The site on this DUF304 domain-containing protein posed an awkward chemical problem: its strands were mostly glycine and alanine, with little side chain to grip, while the neighbouring helices carried charged residues that are costly to strip of water. The binder was a 119-residue nanobody, and each variant was made from the best design so far, the template. All structures and binding effects described here were predicted by computation, and none was measured.

Target sequence: MSDLSWPAARIVGRTAIRGYLELGDSHLRFRPAGLAAKMQGAPFAVQLRHLAGAGVVETTGLLRRGKHRLCVTLGDASEQVFDVSRPDEVAAAIRERIPGGAA

Starting nanobody: QVQLQESGGGLVQAGGSLRLSCAASGITGDIAYMAWYRQTPGKQRERIAIILRSGYTYYVDSVKGRFTISRDDAKNTMYLQMNSLIPEDTAVYYCNLGVNKGTRLSEFWGRGTQVTVSS

Folding the sequences together gives this model.
């Protein structure tokens, strides 16, 4: 399968770190833009086989522009949240590549 | 409709073993994960073990090395082998199932089975 990449922001507390979310055959990665973002501990990588799932979380804001965010849940119950365009389509792409779903 | 049937609970002396089973029927989608929770009175349910679609497993520290989750995909059944039981393992054990259906993930719960570990 070909790699997929989306402009994204990784949400860490109240901070949004811009970069790219990358989906390969075996990993989901976030690569921050610029060296300073990398030094702040913003990179993320996980093997797809360690994911429990991917979905969309909804914001409570009055404006709906890009407030639905991608949420990736790991087997250890931790969550990673990303601001990305069309988070439902990104979540579906991730779920499709989680191994063991060969039906 | 999805039904979960737990079995294998009961009374056991400390140091003993039990094997819990959870049989799932009526599933109309892909199983995303299967998990065991436990609950003592007055406390929140705690997820103690999960098996992912990939087959990877995760445990809380208090059961790691003593409990083993496994599944039989052909029967849609998961198991919890509980060894070296201690009185602190006394709880109601619930099976939990996540099922993908289209773009939605639905959760299902069993009724629970009591495990009592006497000293």

Numbering ran sequentially along each chain and followed no antibody scheme. At the start, the binder made most of its contacts through CDR2, while its framework residue Arg47 hydrogen-bonded to the backbone of target Gly75.

The first mutation, p.Arg53His, replaced a CDR2 arginine that hydrogen-bonded to the backbone of target Arg95 and Ile98 and lay against target Gly100. There was reason to expect much weaker binding. No reliable pose emerged, perhaps because histidine, shorter and mostly neutral, could not serve the carbonyls near the end of the target helix.

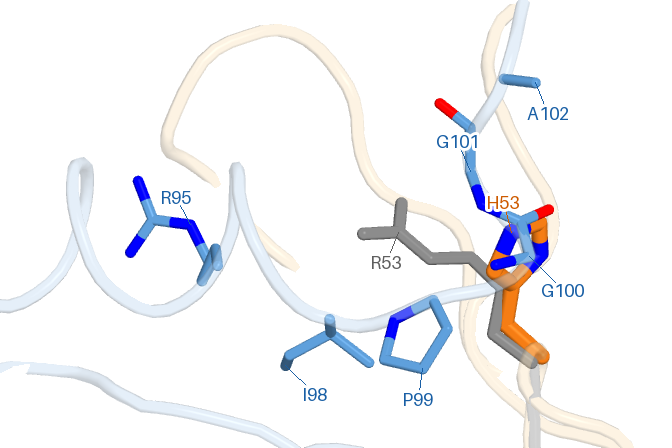
The p.Arg53His variant is laid onto the earlier design's pose, with the old side chain gray, the new one orange and target residues, including Arg95, Ile98 and Gly100, blue. Here and below, any dashes link polar atoms that lie close in one sampled model; the text goes by what most predictions agree on, which may be fewer bonds.

In CDR1, p.Tyr33Pro removed a ring that only grazed target Ala52. With proline in the binder, predicted affinity fell sharply. The complex could not be modelled with confidence. So slight a contact hardly explained that, and I suspected that proline, with its constrained backbone and missing amide hydrogen, disturbed the local fold.

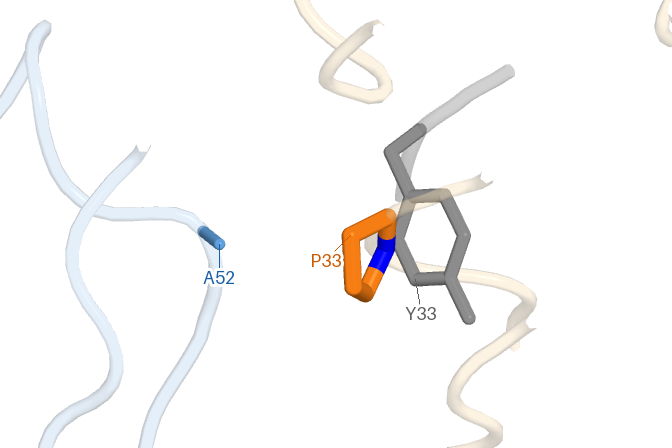
The p.Tyr33Pro mutation is shown beside target Ala52.

In CDR3, p.Asn100Tyr changed a residue that just brushed target Arg95. Introduced into this binder, it greatly improved predicted binding, and the variant became the template. The tyrosine rested against target Gly53 and Arg95 and hydrogen-bonded to the backbone of target Ala54. Glycine leaves a strand's main chain exposed, which probably suited a flat ring with a polar tip.

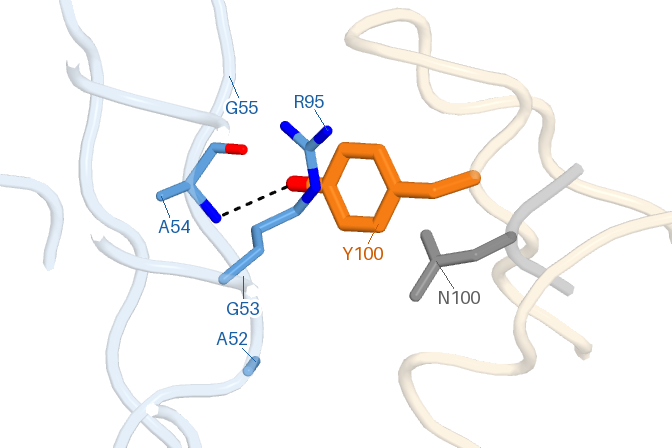
The p.Asn100Tyr mutation is shown with target Gly53, Ala54 and Arg95.

Next, p.Tyr100Leu put an aliphatic side chain where that ring had met target Gly53, Ala54 and Arg95. What it did, basically, was cut predicted binding severely. No convincing pose remained, suggesting that hydrophobicity alone could not replace tyrosine's shape and hydrogen bond.

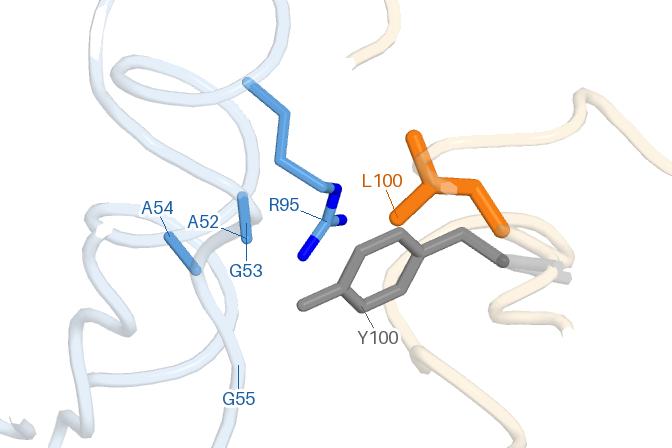
Target Gly53, Ala54 and Arg95 are drawn around p.Tyr100Leu.

The mutation p.Tyr33Phe took the hydroxyl off the ring that skimmed target Ala52. In this variant the modelled interaction was preserved, and the template stayed as it was. Phenylalanine touched that alanine just as lightly, and binder Arg53 gained packing against target Ile98. The hydroxyl seemed dispensable.

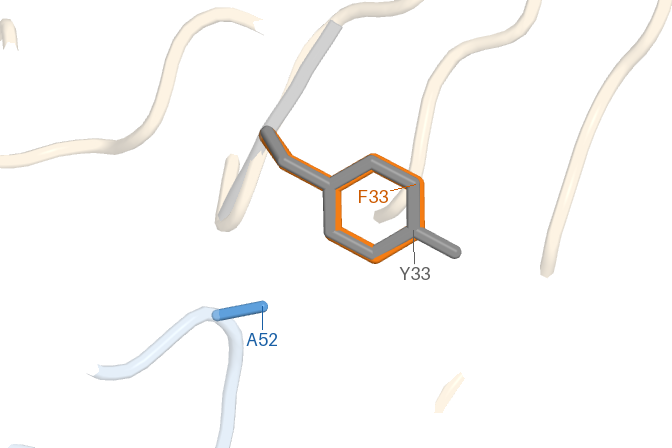
Target Ala52 is drawn beside p.Tyr33Phe.

With p.Arg53Gly, the binder gave up the side chain at a position that bonded to the backbone of target Ile98 and leaned on target Gly100. Binding was expected to be far weaker. As with histidine, no dependable pose was found, which pointed to a need for arginine's reach, charge or hydrogen-bond donors.

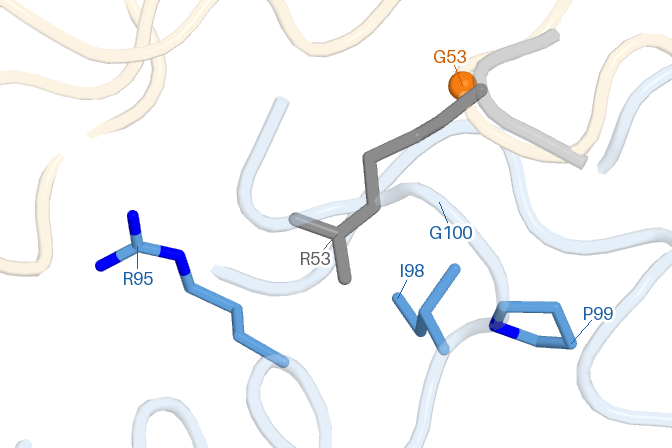
The p.Arg53Gly mutation appears with target Arg95, Ile98, Pro99 and Gly100.

Also in CDR2, p.Tyr56Asp replaced a tyrosine that lay against target Arg49 and His50 and hydrogen-bonded to the former. When aspartate went in, computed affinity dropped steeply. Yet it contacted target Arg49, formed a salt bridge with it and hydrogen-bonded to target His50. Presumably these bonds repaid neither the lost aromatic surface nor the cost of desolvating a carboxylate.

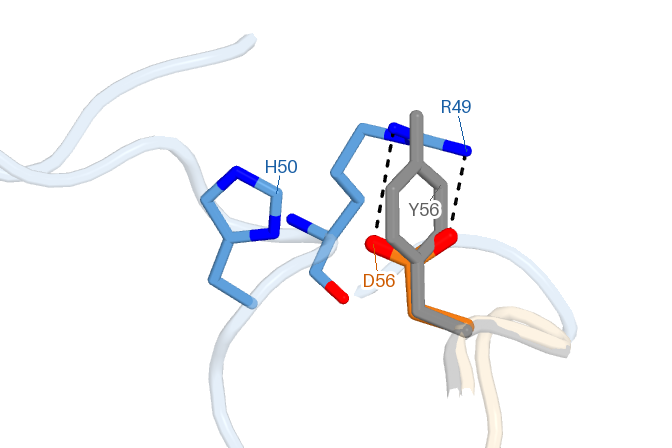
The p.Tyr56Asp mutation appears with target Arg49 and His50.

The mutation p.Tyr100Val set a short, branched residue in place of the tyrosine on target Gly53, Ala54 and Arg95. In this binder it badly impaired predicted binding. Like leucine, valine gave no trustworthy pose, probably because it could neither cover the strand nor hydrogen-bond through its side chain.

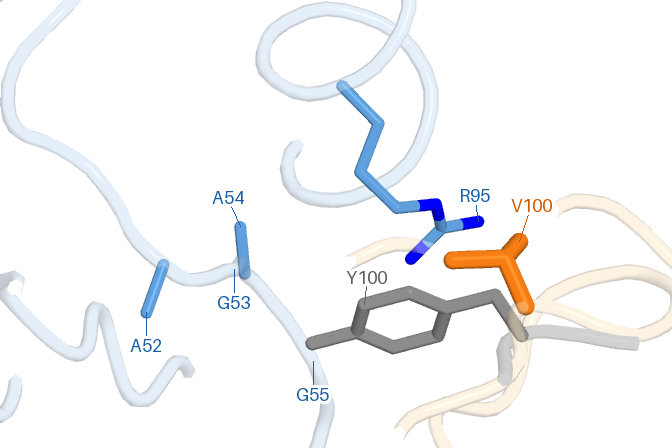
A close-up shows p.Tyr100Val with target Gly53, Ala54 and Arg95.

Further along CDR3, p.Thr103Ser removed a methyl group from a residue resting on target Asp88. Its effect was to boost predicted binding, and it was carried forward. Serine made a main-chain hydrogen bond with target Val56, bonded to the backbone of target Asp88 and packed against both. Elsewhere, binder Tyr33, Arg53 and Tyr100 gained packing on target Ala52, Ile98 and Gly55, respectively. Losing the branch may have let the loop settle closer.

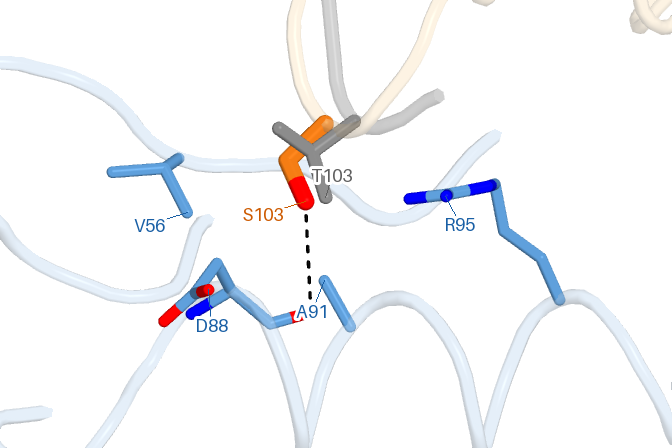
A close-up shows p.Thr103Ser with target Val56, Asp88, Ala91 and Arg95.

The mutation p.Val99Ile enlarged a CDR3 residue that had no persistent contact with the target. The predicted interaction was essentially unchanged, and the template kept valine. Isoleucine found no lasting partner either, so the extra carbon apparently added nothing to the interface.

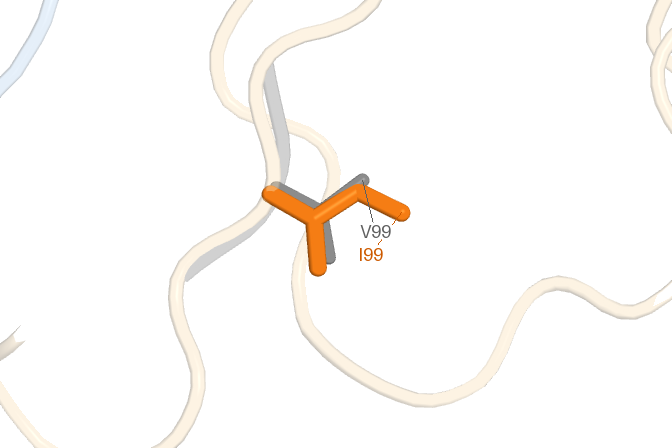
The p.Val99Ile mutation is shown with no target residue near enough to draw.

One variant paired p.Ser54Asn with p.Glu107Asp. Binder Ser54 nestled against target Arg49 and Pro99 and hydrogen-bonded to the backbone of each, whereas Glu107 in CDR3 had no stable contact. The calculations gave reason to expect much weaker binding. They yielded no credible pose. Crowding at the serine's position seemed the likelier cause, though neither mutation was tried alone.

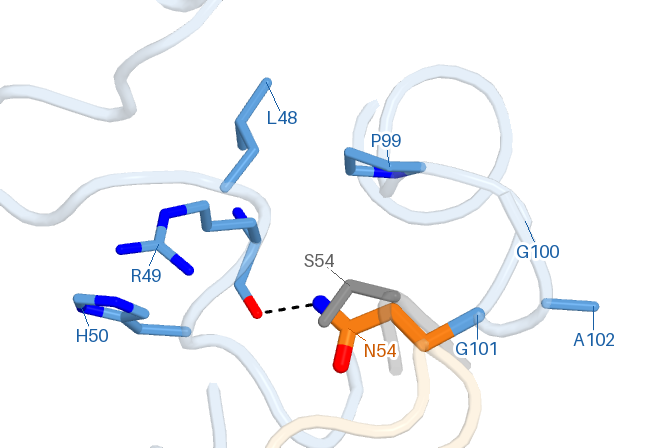
Target Arg49, His50 and Pro99 are among the residues drawn around p.Ser54Asn.

The CDR2 mutation p.Tyr58Ile replaced a tyrosine that hydrogen-bonded to target His50 and lay over target Gly75 and Asp76. With isoleucine there, predicted affinity held, and the template was unchanged. Only the contact with target Gly75 survived at this position, and binder Arg53 lost a main-chain bond to target Gly101. The tyrosine's additional contacts apparently counted for little.

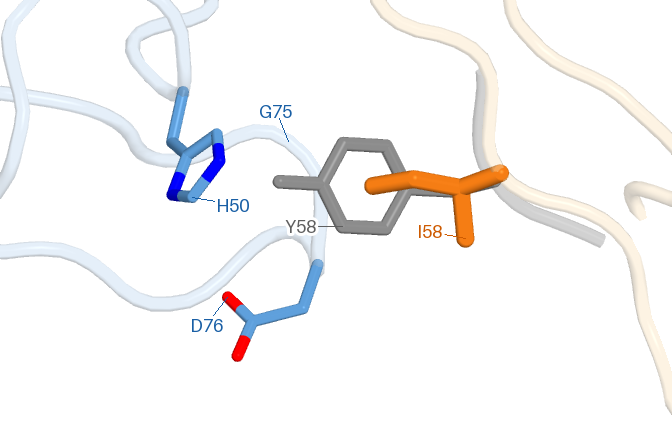
The p.Tyr58Ile mutation is shown with target His50, Gly75 and Asp76.

Then p.Tyr58Ile was combined with p.Ser103Tyr, which replaced the serine bonded to the backbone of target Val56 and Asp88. Introduced together, they impaired modelled binding. The isoleucine again touched target Gly75. Binder Tyr103 kept the bond to target Val56 and packed against target Val56, Asp88 and Ala92, but lacked the bond to the aspartate's backbone, while binder Tyr33 and Arg53 lost some contacts. Since the isoleucine alone had been neutral, the bulk of the new tyrosine was the likely culprit.

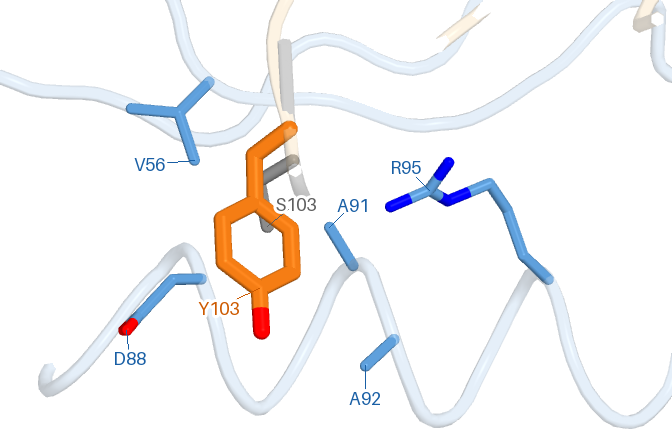
The p.Ser103Tyr mutation is shown with target Val56, Asp88 and Ala92.

The reversion p.Tyr100Asn removed a ring that by now spanned target Gly53, Ala54, Gly55 and Arg95. What this did was reduce predicted binding drastically. Asparagine reached only target Arg95, and binder Ser103 lost its bond to the backbone of target Asp88, so the ring may also have steadied the rest of CDR3.

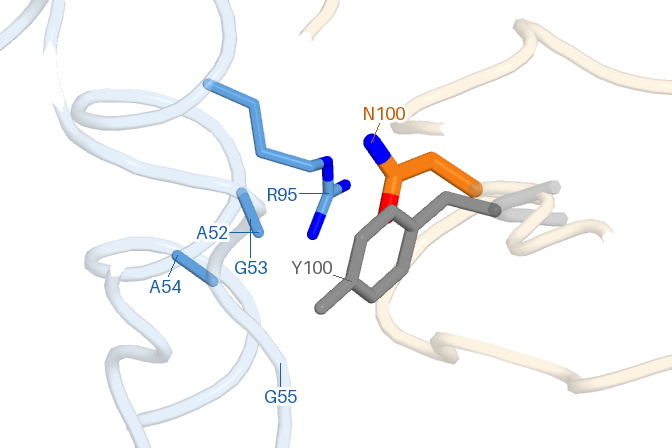
Target Ala52 to Gly55 and Arg95 are drawn around p.Tyr100Asn.

With p.Tyr100Asp, a carboxylate replaced the same ring between the target strand and target Arg95. In this variant the computed interaction was greatly weakened. Aspartate formed a salt bridge with that arginine but left the strand uncovered, and binder Ser103 lost its packing on target Val56 and its hold on target Asp88. Charge pairing again seemed a poor substitute for aromatic contact.

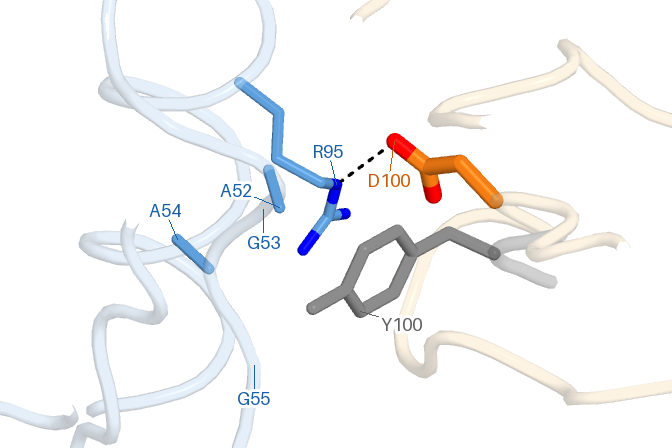
A close-up shows p.Tyr100Asp with target Ala52 to Gly55 and Arg95.

The pair p.Ser54Gln and p.Tyr58Thr altered the serine against target Arg49 and Pro99 and the tyrosine against target His50, Gly75 and Asp76. Far weaker binding was to be expected. Glutamine bonded to the backbone of target Arg49 and Leu51 but lost target Pro99, and threonine scarcely reached target Gly75. Binder Arg47 moved from target Gly75 to Asp76, and binder Tyr33 from target Ala52 to Ala77. This suggested a shifted interface, for which neither mutation could be blamed separately.

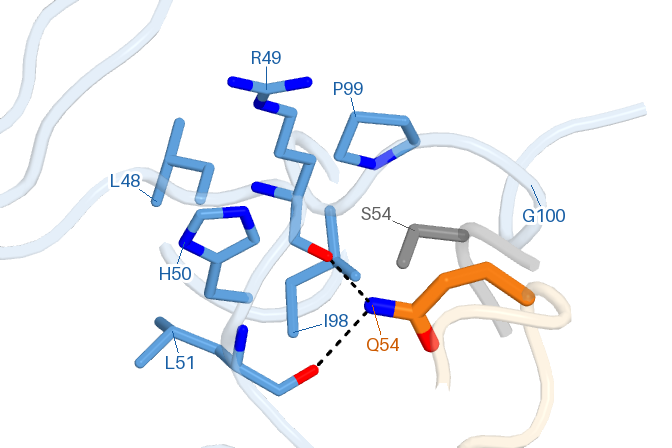
The p.Ser54Gln mutation appears with target Arg49, Leu51 and Pro99.

In CDR3, p.Gly102Tyr came with p.Ser106Val. The glycine's backbone had hydrogen-bonded to target Arg95, while the serine had no regular partner. With both mutations in the binder, predicted affinity rose, and this became the template. Neither new residue touched the target consistently, but binder Asp30 gained a salt bridge with target Arg95, and binder Ser103 lost its packing on target Val56. A change in loop conformation was plausible, although the contacts did not settle the cause or show which mutation mattered.

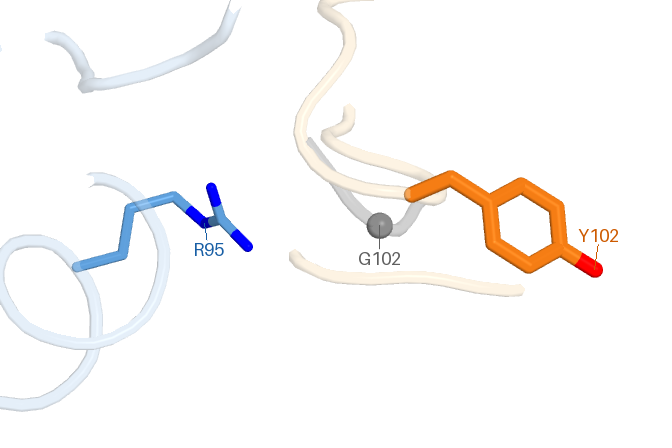
The p.Gly102Tyr mutation appears beside target Arg95.

The combination of p.Tyr33Val and p.Ser103Glu replaced the ring on target Ala52 and a serine that now hydrogen-bonded to target Val56, Asp88 and Arg95. Introduced into the template, the pair severely impaired predicted binding. No pose could be assigned with confidence. Glutamate may have been too large, or repelled by target Asp88, but loss of the ring could also have contributed.

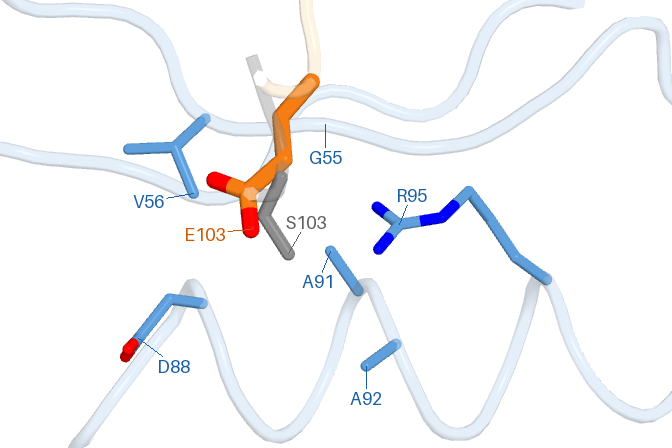
Target Val56, Asp88 and Arg95 are among the residues drawn around p.Ser103Glu.

The best design carried p.Asn100Tyr, p.Gly102Tyr, p.Thr103Ser and p.Ser106Val. It was predicted to bind far better than the starting nanobody, and its interface was modelled with confidence.

Final sequence: QVQLQESGGGLVQAGGSLRLSCAASGITGDIAYMAWYRQTPGKQRERIAIILRSGYTYYVDSVKGRFTISRDDAKNTMYLQMNSLIPEDTAVYYCNLGVYKYSRLVEFWGRGTQVTVSS

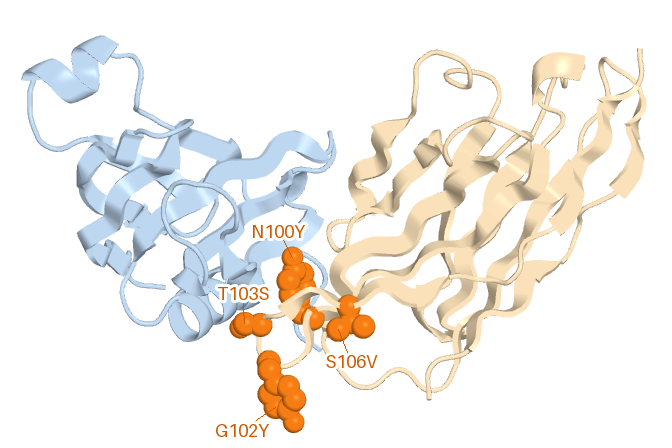
The whole final complex is shown with the target pale blue, the binder pale orange and the side chains that differ from the start as orange spheres.

Overall, the predictions favored a binder that gripped this target's exposed backbone. In CDR3, that meant tyrosine at position 100, covering target Gly53 to Gly55, and a small, polar serine at 103, bonded to target Val56 and Asp88. Binder Tyr102 and Val106 were favored as a pair, apparently indirectly. In CDR2, the predictions favored the long, cationic Arg53 at the end of the target helix, the aromatic Tyr56 against target Arg49 and His50 and, less certainly, the small Ser54 beside target Pro99. The binder tolerated phenylalanine at 33 and isoleucine at 58 or 99. The changes to avoid, by these predictions, were proline at 33, a shortened side chain at 53, probably bulk at 103, an aliphatic or small polar residue at 100, and trading the ring at 56 or 100 for a salt bridge.